User: The target is an Fe/B12 periplasmic-binding domain-containing protein from Corynebacterium, possibly a single domain of it, and the design is a 79-residue minibinder.

Target sequence: MRDQIELPDGTTSSFIVFGDGEGAAALTPEAPQNQILSRLGFDLTEVPEDIKGDTSMGKDRGDIISLALENVQPGLPGDNWISVSNSKDKEEELRSHPAFSTAPAVVGDRLYTTPPSTFRLDYFSANILLDSILEQFGK

Starting binder: SNRIRDLRRELEERAARVAGDSPILRRILEQAARDPRAGRRESDRVIDEARRSGEPRLFSPEQRAFFEQALYNRALRNQ

The predicted pose of the binder on its target:
């Protein structure tokens, strides 16, 4: 009973807001945060192929794909959004900047956030991520 | 099945293997089992004390990577 979760319906896109109106990093299957979310049973999206080739910022990385503002919503097509590692300013940007705030997941109250310490996962912050998921999706 | 509990157990088992017989790291793991934020604060404090006392090799590279900042999202360097 304790530590059980009920996952949201539909697909989920996971990402980290860059901040300062600079867009977002979509997490790939290689990202440690996504490996945990996948193990928990989330149906995770990937950035669509026609978006992936548009940014030079993401070509050096296996764990993220960088999305400029105009590509945030097309690059994160999930029914639900999980924004990882949020500061106060990033949470405000998600709800006020049109590139994020007009997304169906945000408008429909299917946006979920995790604490700043989940930016880099180690033993402690991985457990903080699990605590955050349990708090938001716990039965 | 309880996926949260299974993942916590896997993380704890890895941490225990990396900590080995170190009394300091085992104490940190005991604190983290109750509260991961408290475990993090204790780990940071122990590392800072070791650096100030001139014991820079208190932890092996593997122990530091797992307990201090083992996983890194390379795209987000200035969080």
């Amino acid at each position: 009973m304790r530590d059980q979760i009920e996952l949201p319906d539909g697909t989920t896109s996971s990402f980290i807001v860059f901040g300062d109106g600079e867009g977002a990093a979509a997490l790939t299957p290689e990202a440690p945060q996504n490996q945990i979310l996948s193990r928990l049973g989330f149906d995770l999206t990937e950035v669509p192929e026609d978006i992936k080739g548009d940014t030079s910022m993401g070509k050096d990385r296996g764990d993220i794909i960088s999305l400029a503002l105009e590509n945030v919503q097309p690059g994160l097509p999930g029914d639900n959004w999980i924004s990882v590692s949020n500061s106060k300013d990033k949470e405000e940007e998600l709800r006020s900047h049109p590139a994020f705030s007009t997304a169906p997941a945000v408008v429909g109250d299917r946006l979920y956030t995790t604490p700043p310490s989940t930016f880099r996962l180690d033993y402690f912050s991985a457990n903080i991520l699990l605590d955050s998921i349990l708090e938001q999706f716990g039965k | 099945s309880n996926r949260i509990r299974d993942l916590r157990r896997e993380l704890e088992e890895r941490a225990a293997r990396v900590a080995g017989d170190s009394p300091i790291l085992r104490r940190i793991l005991e604190q983290a089992a109750r509260d991961p934020r408290a475990g993090r604060r204790e780990s940071d404090r122990v590392i800072d004390e070791a650096r100030r006392s001139g014991e820079p090799r208190l932890f092996s590279p593997e122990q530091r990577a797992f307990f201090e900042q083992a996983l890194y999202n390379r795209a987000l360097r200035n969080q």

What is the site like?

Advisor: It is largely helical. The target presents nonpolar Leu40, Ile128 and Leu130, aromatic Tyr123 and Phe124, and charged Arg39 and Asp131, with Asp3, Arg120 and Asp122 in loops. Every structure and binding effect here, however plausible, is a prediction and not a measurement.

Each design is compared with the incumbent, the best so far, initially the starting binder. Mutated residues are the binder's, and the partners they touch are the target's.

User: What does L7V/R37L/N73V do? Leu7 in helix 1 touches Arg39, Leu40 and Leu130, Arg37 touches Ile128, and Asn73 grazes Arg120 and Phe119.

Advisor: Predicted binding is about the same, so the incumbent stays. Val7 gives up Leu40, Leu37 keeps Ile128, and Val73 has no lasting partner. The combination seems tolerated.

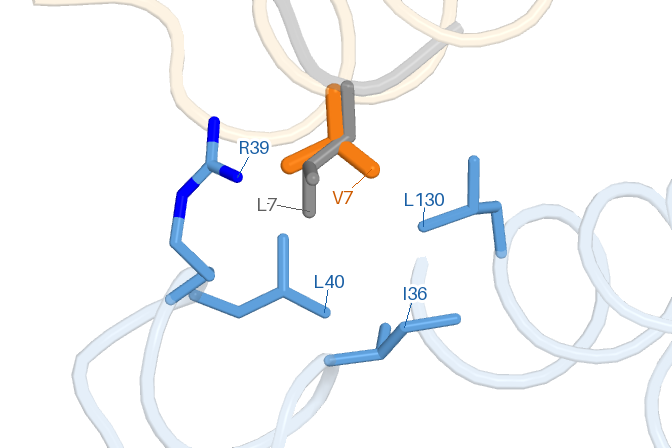
L7V beside target Ile36, Arg39, Leu40 and Leu130, with the old side chain gray, the new one orange and target residues blue. In every panel, a dashed line is a polar contact in that particular model; some don't hold up in repeat predictions, and the text doesn't count them.

User: And I4F/L29M/R40Q? Ile4 meets Asp3, Ile5, Leu40 and Leu130, and Leu29 meets Tyr123. Arg40 lies against Phe124 and salt-bridges Asp122.

Advisor: This is predicted to diminish binding. Phe4 additionally reaches Ile133 and Leu134, Met29 keeps Tyr123, and Gln40 keeps Phe124 without the salt bridge. Aromatic bulk or lost charge could be responsible, but neither is isolated.

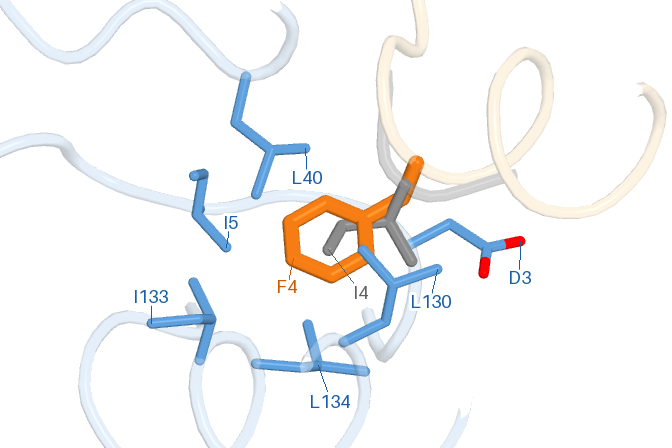
I4F with target Ile5, Leu40, Leu130, Ile133 and Leu134.

User: What about I4V alone, at that same patch around Leu40 and Leu130?

Advisor: The model sees little difference. Val4 trades Leu130 for Leu134, so a smaller nonpolar side chain apparently suffices.

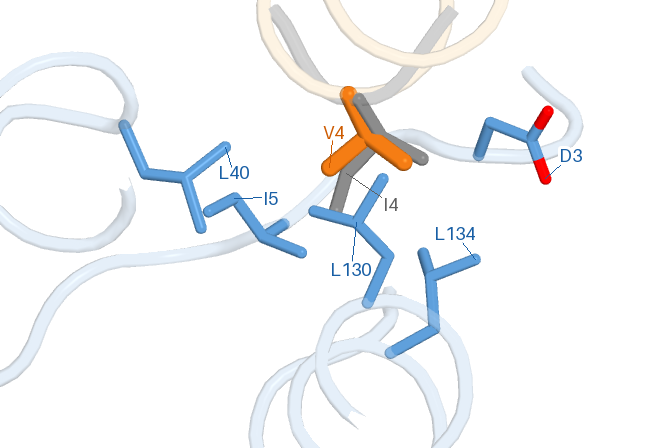
I4V with target Ile5, Leu40, Leu130 and Leu134.

User: Leu76, in helix 4, rests on Ile16 and Phe119. How does L76K fare?

Advisor: Binding is expected to hold steady. Lys76 keeps Phe119 and loses Ile16, suggesting that the latter contributes little.

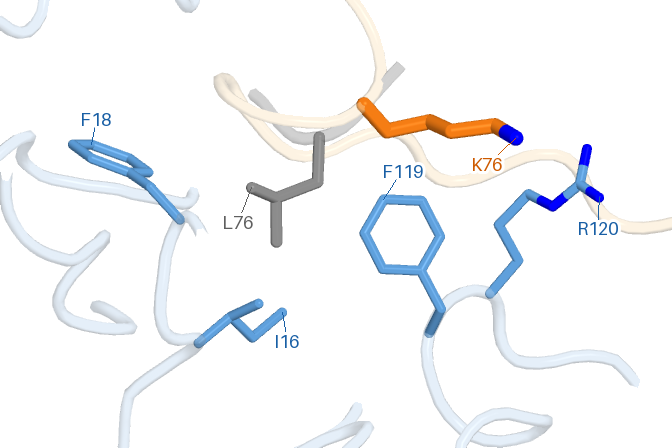
L76K near target Ile16, Phe119 and Arg120.

User: What happens with L7W, where leucine sits against Arg39, Leu40 and Leu130?

Advisor: It is expected to hurt. Trp7 keeps those partners and adds Ile36, yet its large ring probably crowds a space that suits leucine.

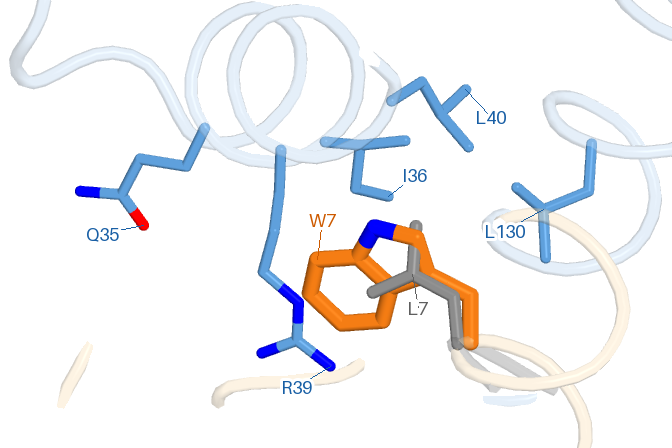
L7W among target Ile36, Arg39, Leu40 and Leu130.

User: And R3V/L11V/Q79Y? Arg3 hydrogen-bonds to the backbone of Leu40, Leu11 touches Tyr123 and Ala126, and Gln79 touches Phe119.

Advisor: That design is far less likely to bind, by the model. Val3 cannot make the hydrogen bond, Val11 keeps its partners, and Tyr79 moves to Met57. The binder's Ile4 also loses Asp3 and Leu130, and its Ile28 loses Phe124, hinting at a shifted fit with no single culprit.

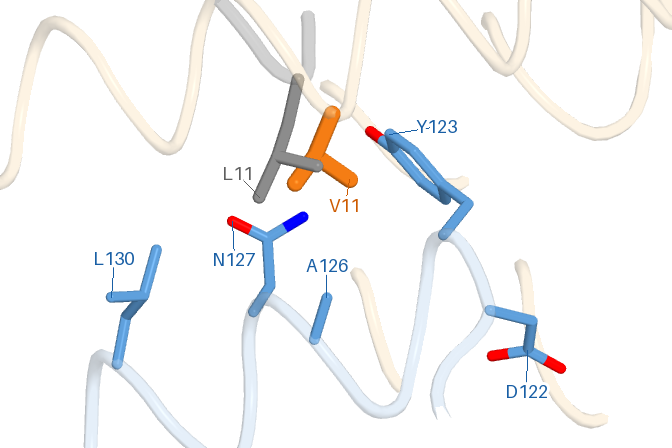
L11V with target Tyr123, Ala126 and Leu130.

User: Gln69 only brushes Arg120 and Asp122. What does Q69F do?

Advisor: It leaves predicted binding essentially unchanged. Phe69 merely skims Asp122, so the ring seems to find no surface to cover.

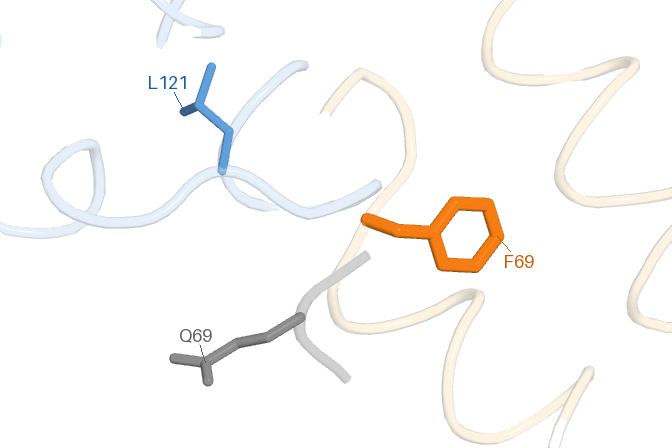
Q69F near target Leu121, with the old binder laid onto the new pose.

User: And N73Q, where asparagine lightly contacts Gln33, Phe119 and Arg120?

Advisor: The effect is predicted to be neutral. The longer Gln73 settles against Arg120, apparently without much benefit.

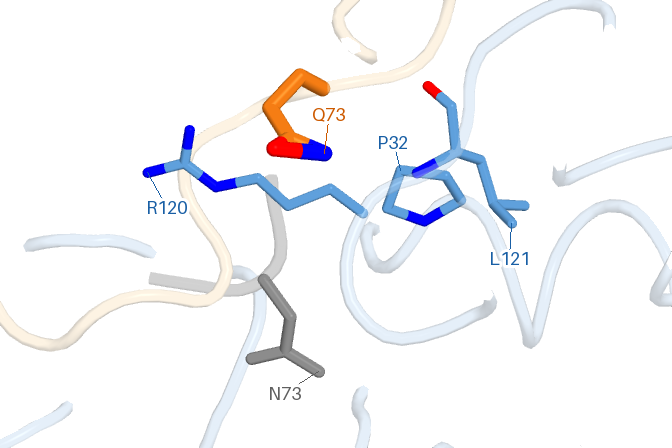
N73Q near target Pro32, Arg120 and Leu121, with the old binder laid onto the new pose.

User: Phe66 leans on Tyr123. What comes of F66L?

Advisor: The design is about as likely to bind, by the model. Leu66 meets Tyr123 through a hydrogen bond between backbones, so an aromatic ring looks dispensable here.

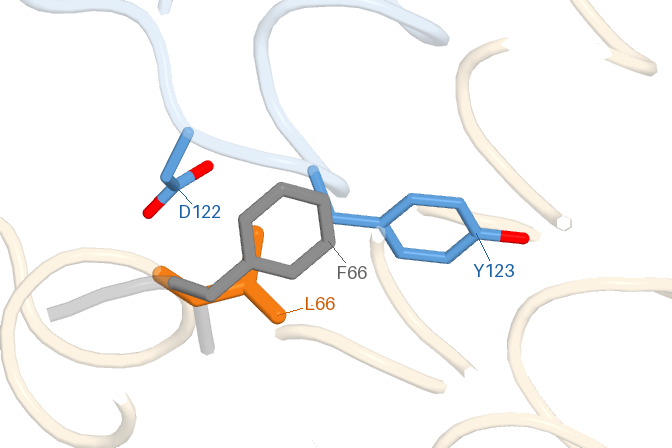
F66L beside target Asp122 and Tyr123.

User: How about R8L/R74Y/L76R? Arg8 salt-bridges Asp131, hydrogen-bonds to Asn127 and touches Leu130. Arg74 is near the like-charged Arg61, and Leu76 contacts Ile16 and Phe119.

Advisor: Together they are predicted to diminish binding sharply. The binder cannot be placed reliably, so its new contacts are unknown. Leucine cannot supply arginine's polar bonds, a plausible cause, though the other mutations may contribute.

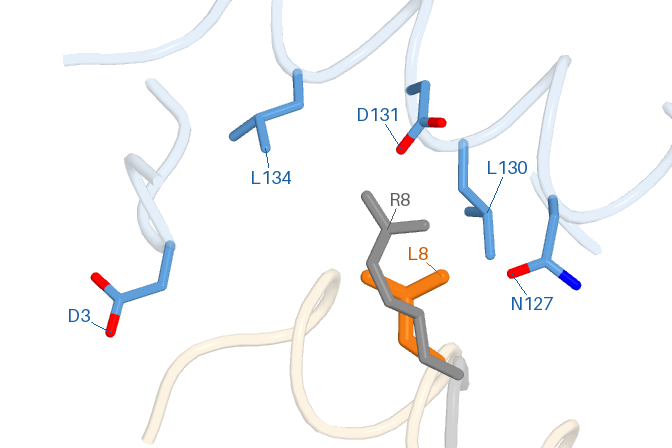
R8L with target Asp3, Asn127, Leu130 and Asp131.

User: And L7P, replacing the leucine against Arg39, Leu40 and Leu130?

Advisor: It is expected to hurt badly, and no trustworthy bound arrangement emerges. Proline lacks the backbone amide hydrogen a helix needs, so it probably distorts helix 1.

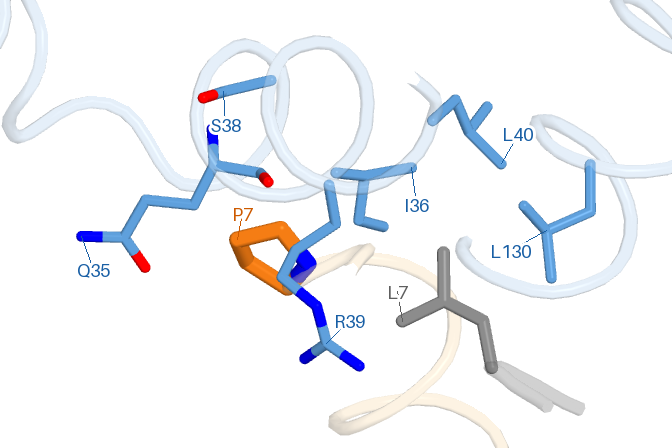
L7P near target Arg39, Leu40 and Leu130, with the variant laid onto the earlier design's pose.

User: Glu12, also in helix 1, just grazes Tyr123. What does E12Y do?

Advisor: It is predicted to boost binding and becomes the incumbent. Tyr12 lies against Tyr123, which also gains a hydrogen bond to the backbone of the binder's Leu29. An aromatic neighbor likely covers that ring better than a carboxylate does.

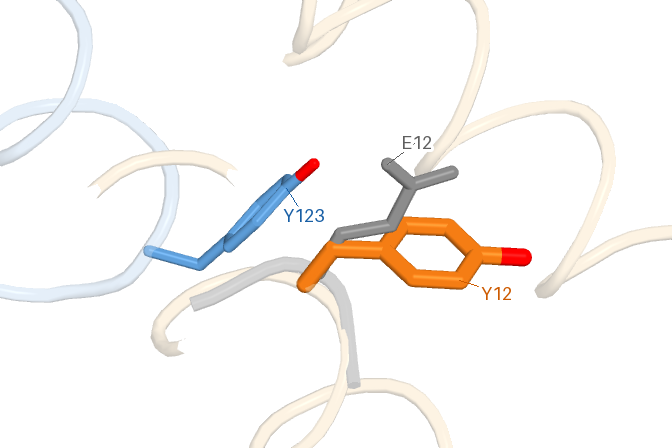
E12Y beside target Tyr123.

User: In this incumbent, Tyr72 of helix 4 has only faint contact with Asp122. What about Y72E?

Advisor: The design is more likely to bind, by the model, and takes over as incumbent. Glu72 hardly reaches Arg120, though their opposite charges may attract. The binder's Ala70 now meets Phe124, and its Asn73 touches Arg120 and hydrogen-bonds to Asp122. Helix 4 may sit better overall, even though the binder's Arg40 loses its salt bridge.

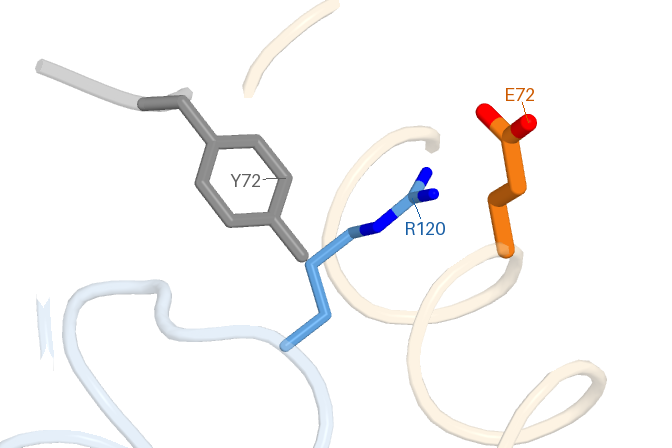
Y72E near target Arg120, with the old binder laid onto the new pose.

User: And A33G, where the helix 2 alanine skims Tyr123?

Advisor: No real change is predicted. Gly33 is just as marginal, so the methyl group seems unimportant.

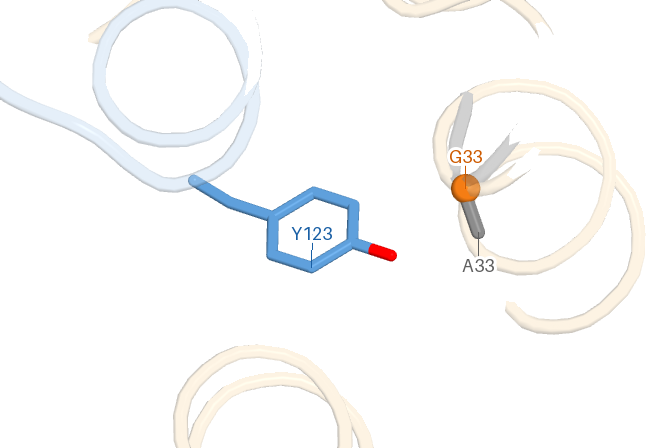
A33G near target Tyr123.

User: Pro36, in helix 3, nestles against Phe124, Asn127 and Ile128. How does P36E fare?

Advisor: A large drop in binding is predicted. Glu36 only brushes Asn127, and the binder's Leu29 loses its hydrogen bond to Tyr123. A flexible, charged side chain probably suits this mostly nonpolar spot poorly, and proline may also shape the helix.

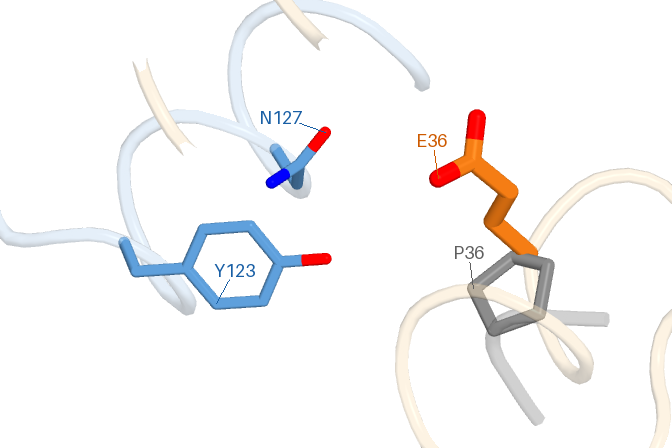
P36E near target Tyr123 and Asn127, with the old binder laid onto the new pose.

User: What about R8Y/L29I/R40N? Arg8 now salt-bridges both Asp3 and Asp131, Leu29 holds Tyr123, and Arg40 covers Phe124.

Advisor: This set is expected to hurt greatly. Tyr8 hydrogen-bonds to Asp131 but forms no salt bridges, Ile29 keeps its contacts, and Asn40 scarcely reaches Phe124. The binder's Tyr12 also loses Tyr123. Lost charge pairing and poorer aromatic coverage are both plausible causes.

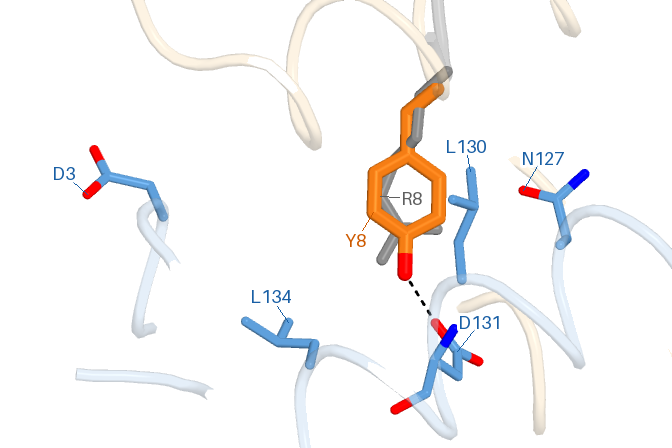
R8Y with target Asp3, Asn127, Leu130 and Asp131.

User: And I4L/R37S/R77E? Ile4 contacts Asp3, Ile5, Leu40 and Leu130, Arg37 contacts Ile128, and Arg77 contacts Pro116 and Ser117.

Advisor: These are expected to help, and the design becomes the incumbent. Leu4 keeps only Asp3 and Leu40, Ser37 nearly lets go of Ile128, and Glu77 keeps both partners. The contacts do not explain the gain, and no mutation can be credited alone.

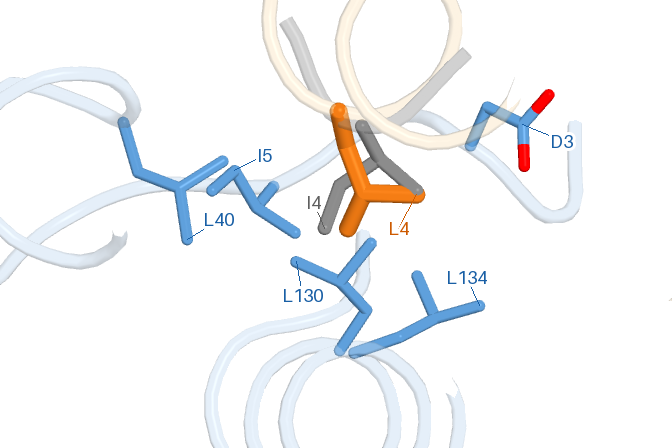
I4L with target Asp3, Ile5, Leu40 and Leu130.

User: How does L11I/R40K/L76R do? Leu11 touches Tyr123 and Ala126, Arg40 touches Phe124, and Leu76 now touches Arg120.

Advisor: It is less likely to bind, by the model. All those contacts persist, but Arg76 brings positive charge beside the target's Arg120. Repulsion may contribute, as may isoleucine's branching or the loss of arginine's flat guanidinium against Phe124.

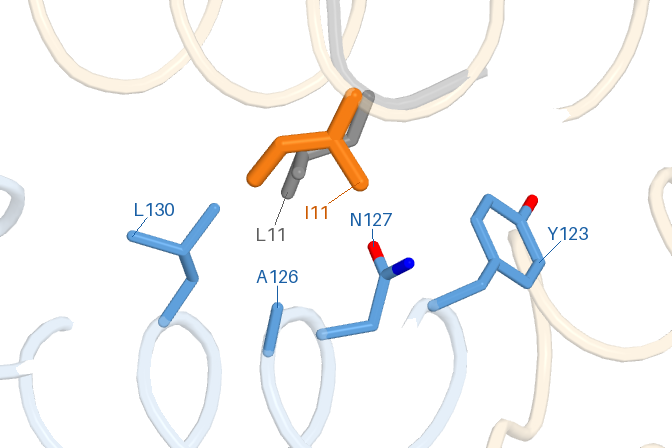
L11I with target Tyr123, Ala126 and Leu130.

User: Which design is best overall?

Advisor: The one carrying I4L/E12Y/R37S/Y72E/R77E. It is far more likely to bind than the start, by the model, and its interface is confidently predicted.

Final binder: SNRLRDLRRELYERAARVAGDSPILRRILEQAARDPSAGRRESDRVIDEARRSGEPRLFSPEQRAFFEQALENRALENQ

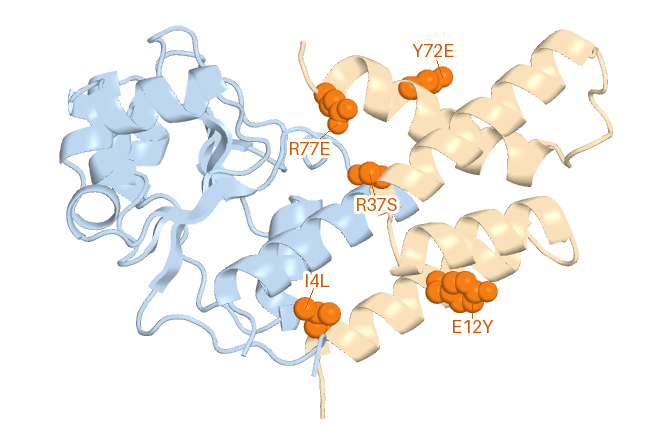
The final complex, with the target pale blue, the binder pale orange and side chains that differ from the start as orange spheres.

User: So what does this target want from a binder?

Advisor: The predictions favor enclosing its Tyr123 and Phe124. The binder's Leu11, Tyr12, Ala15, Leu29 and Phe66 surround Tyr123, while its Ile28, Arg40, Phe67 and Ala70 meet Phe124. Tyrosine at binder position 12 and compact Pro36 against the target's Ile128 have direct support from single mutations.

In helix 1, they favor modest aliphatic side chains at positions 4 and 7 for the target's patch around Leu40 and Leu130. The binder's Arg8 pairs with Asp3 and Asp131, and its Glu10 with Arg39. In helix 4, glutamate is preferred to tyrosine at 72, and Asn73 provides a hydrogen bond to the target's Asp122.

They disfavor tryptophan or proline at binder position 7 and glutamate at 36. Replacing the binder's Arg8, Leu11, Leu29 or Arg40, or putting arginine at 76, also looks risky, though that evidence comes only from combined mutations.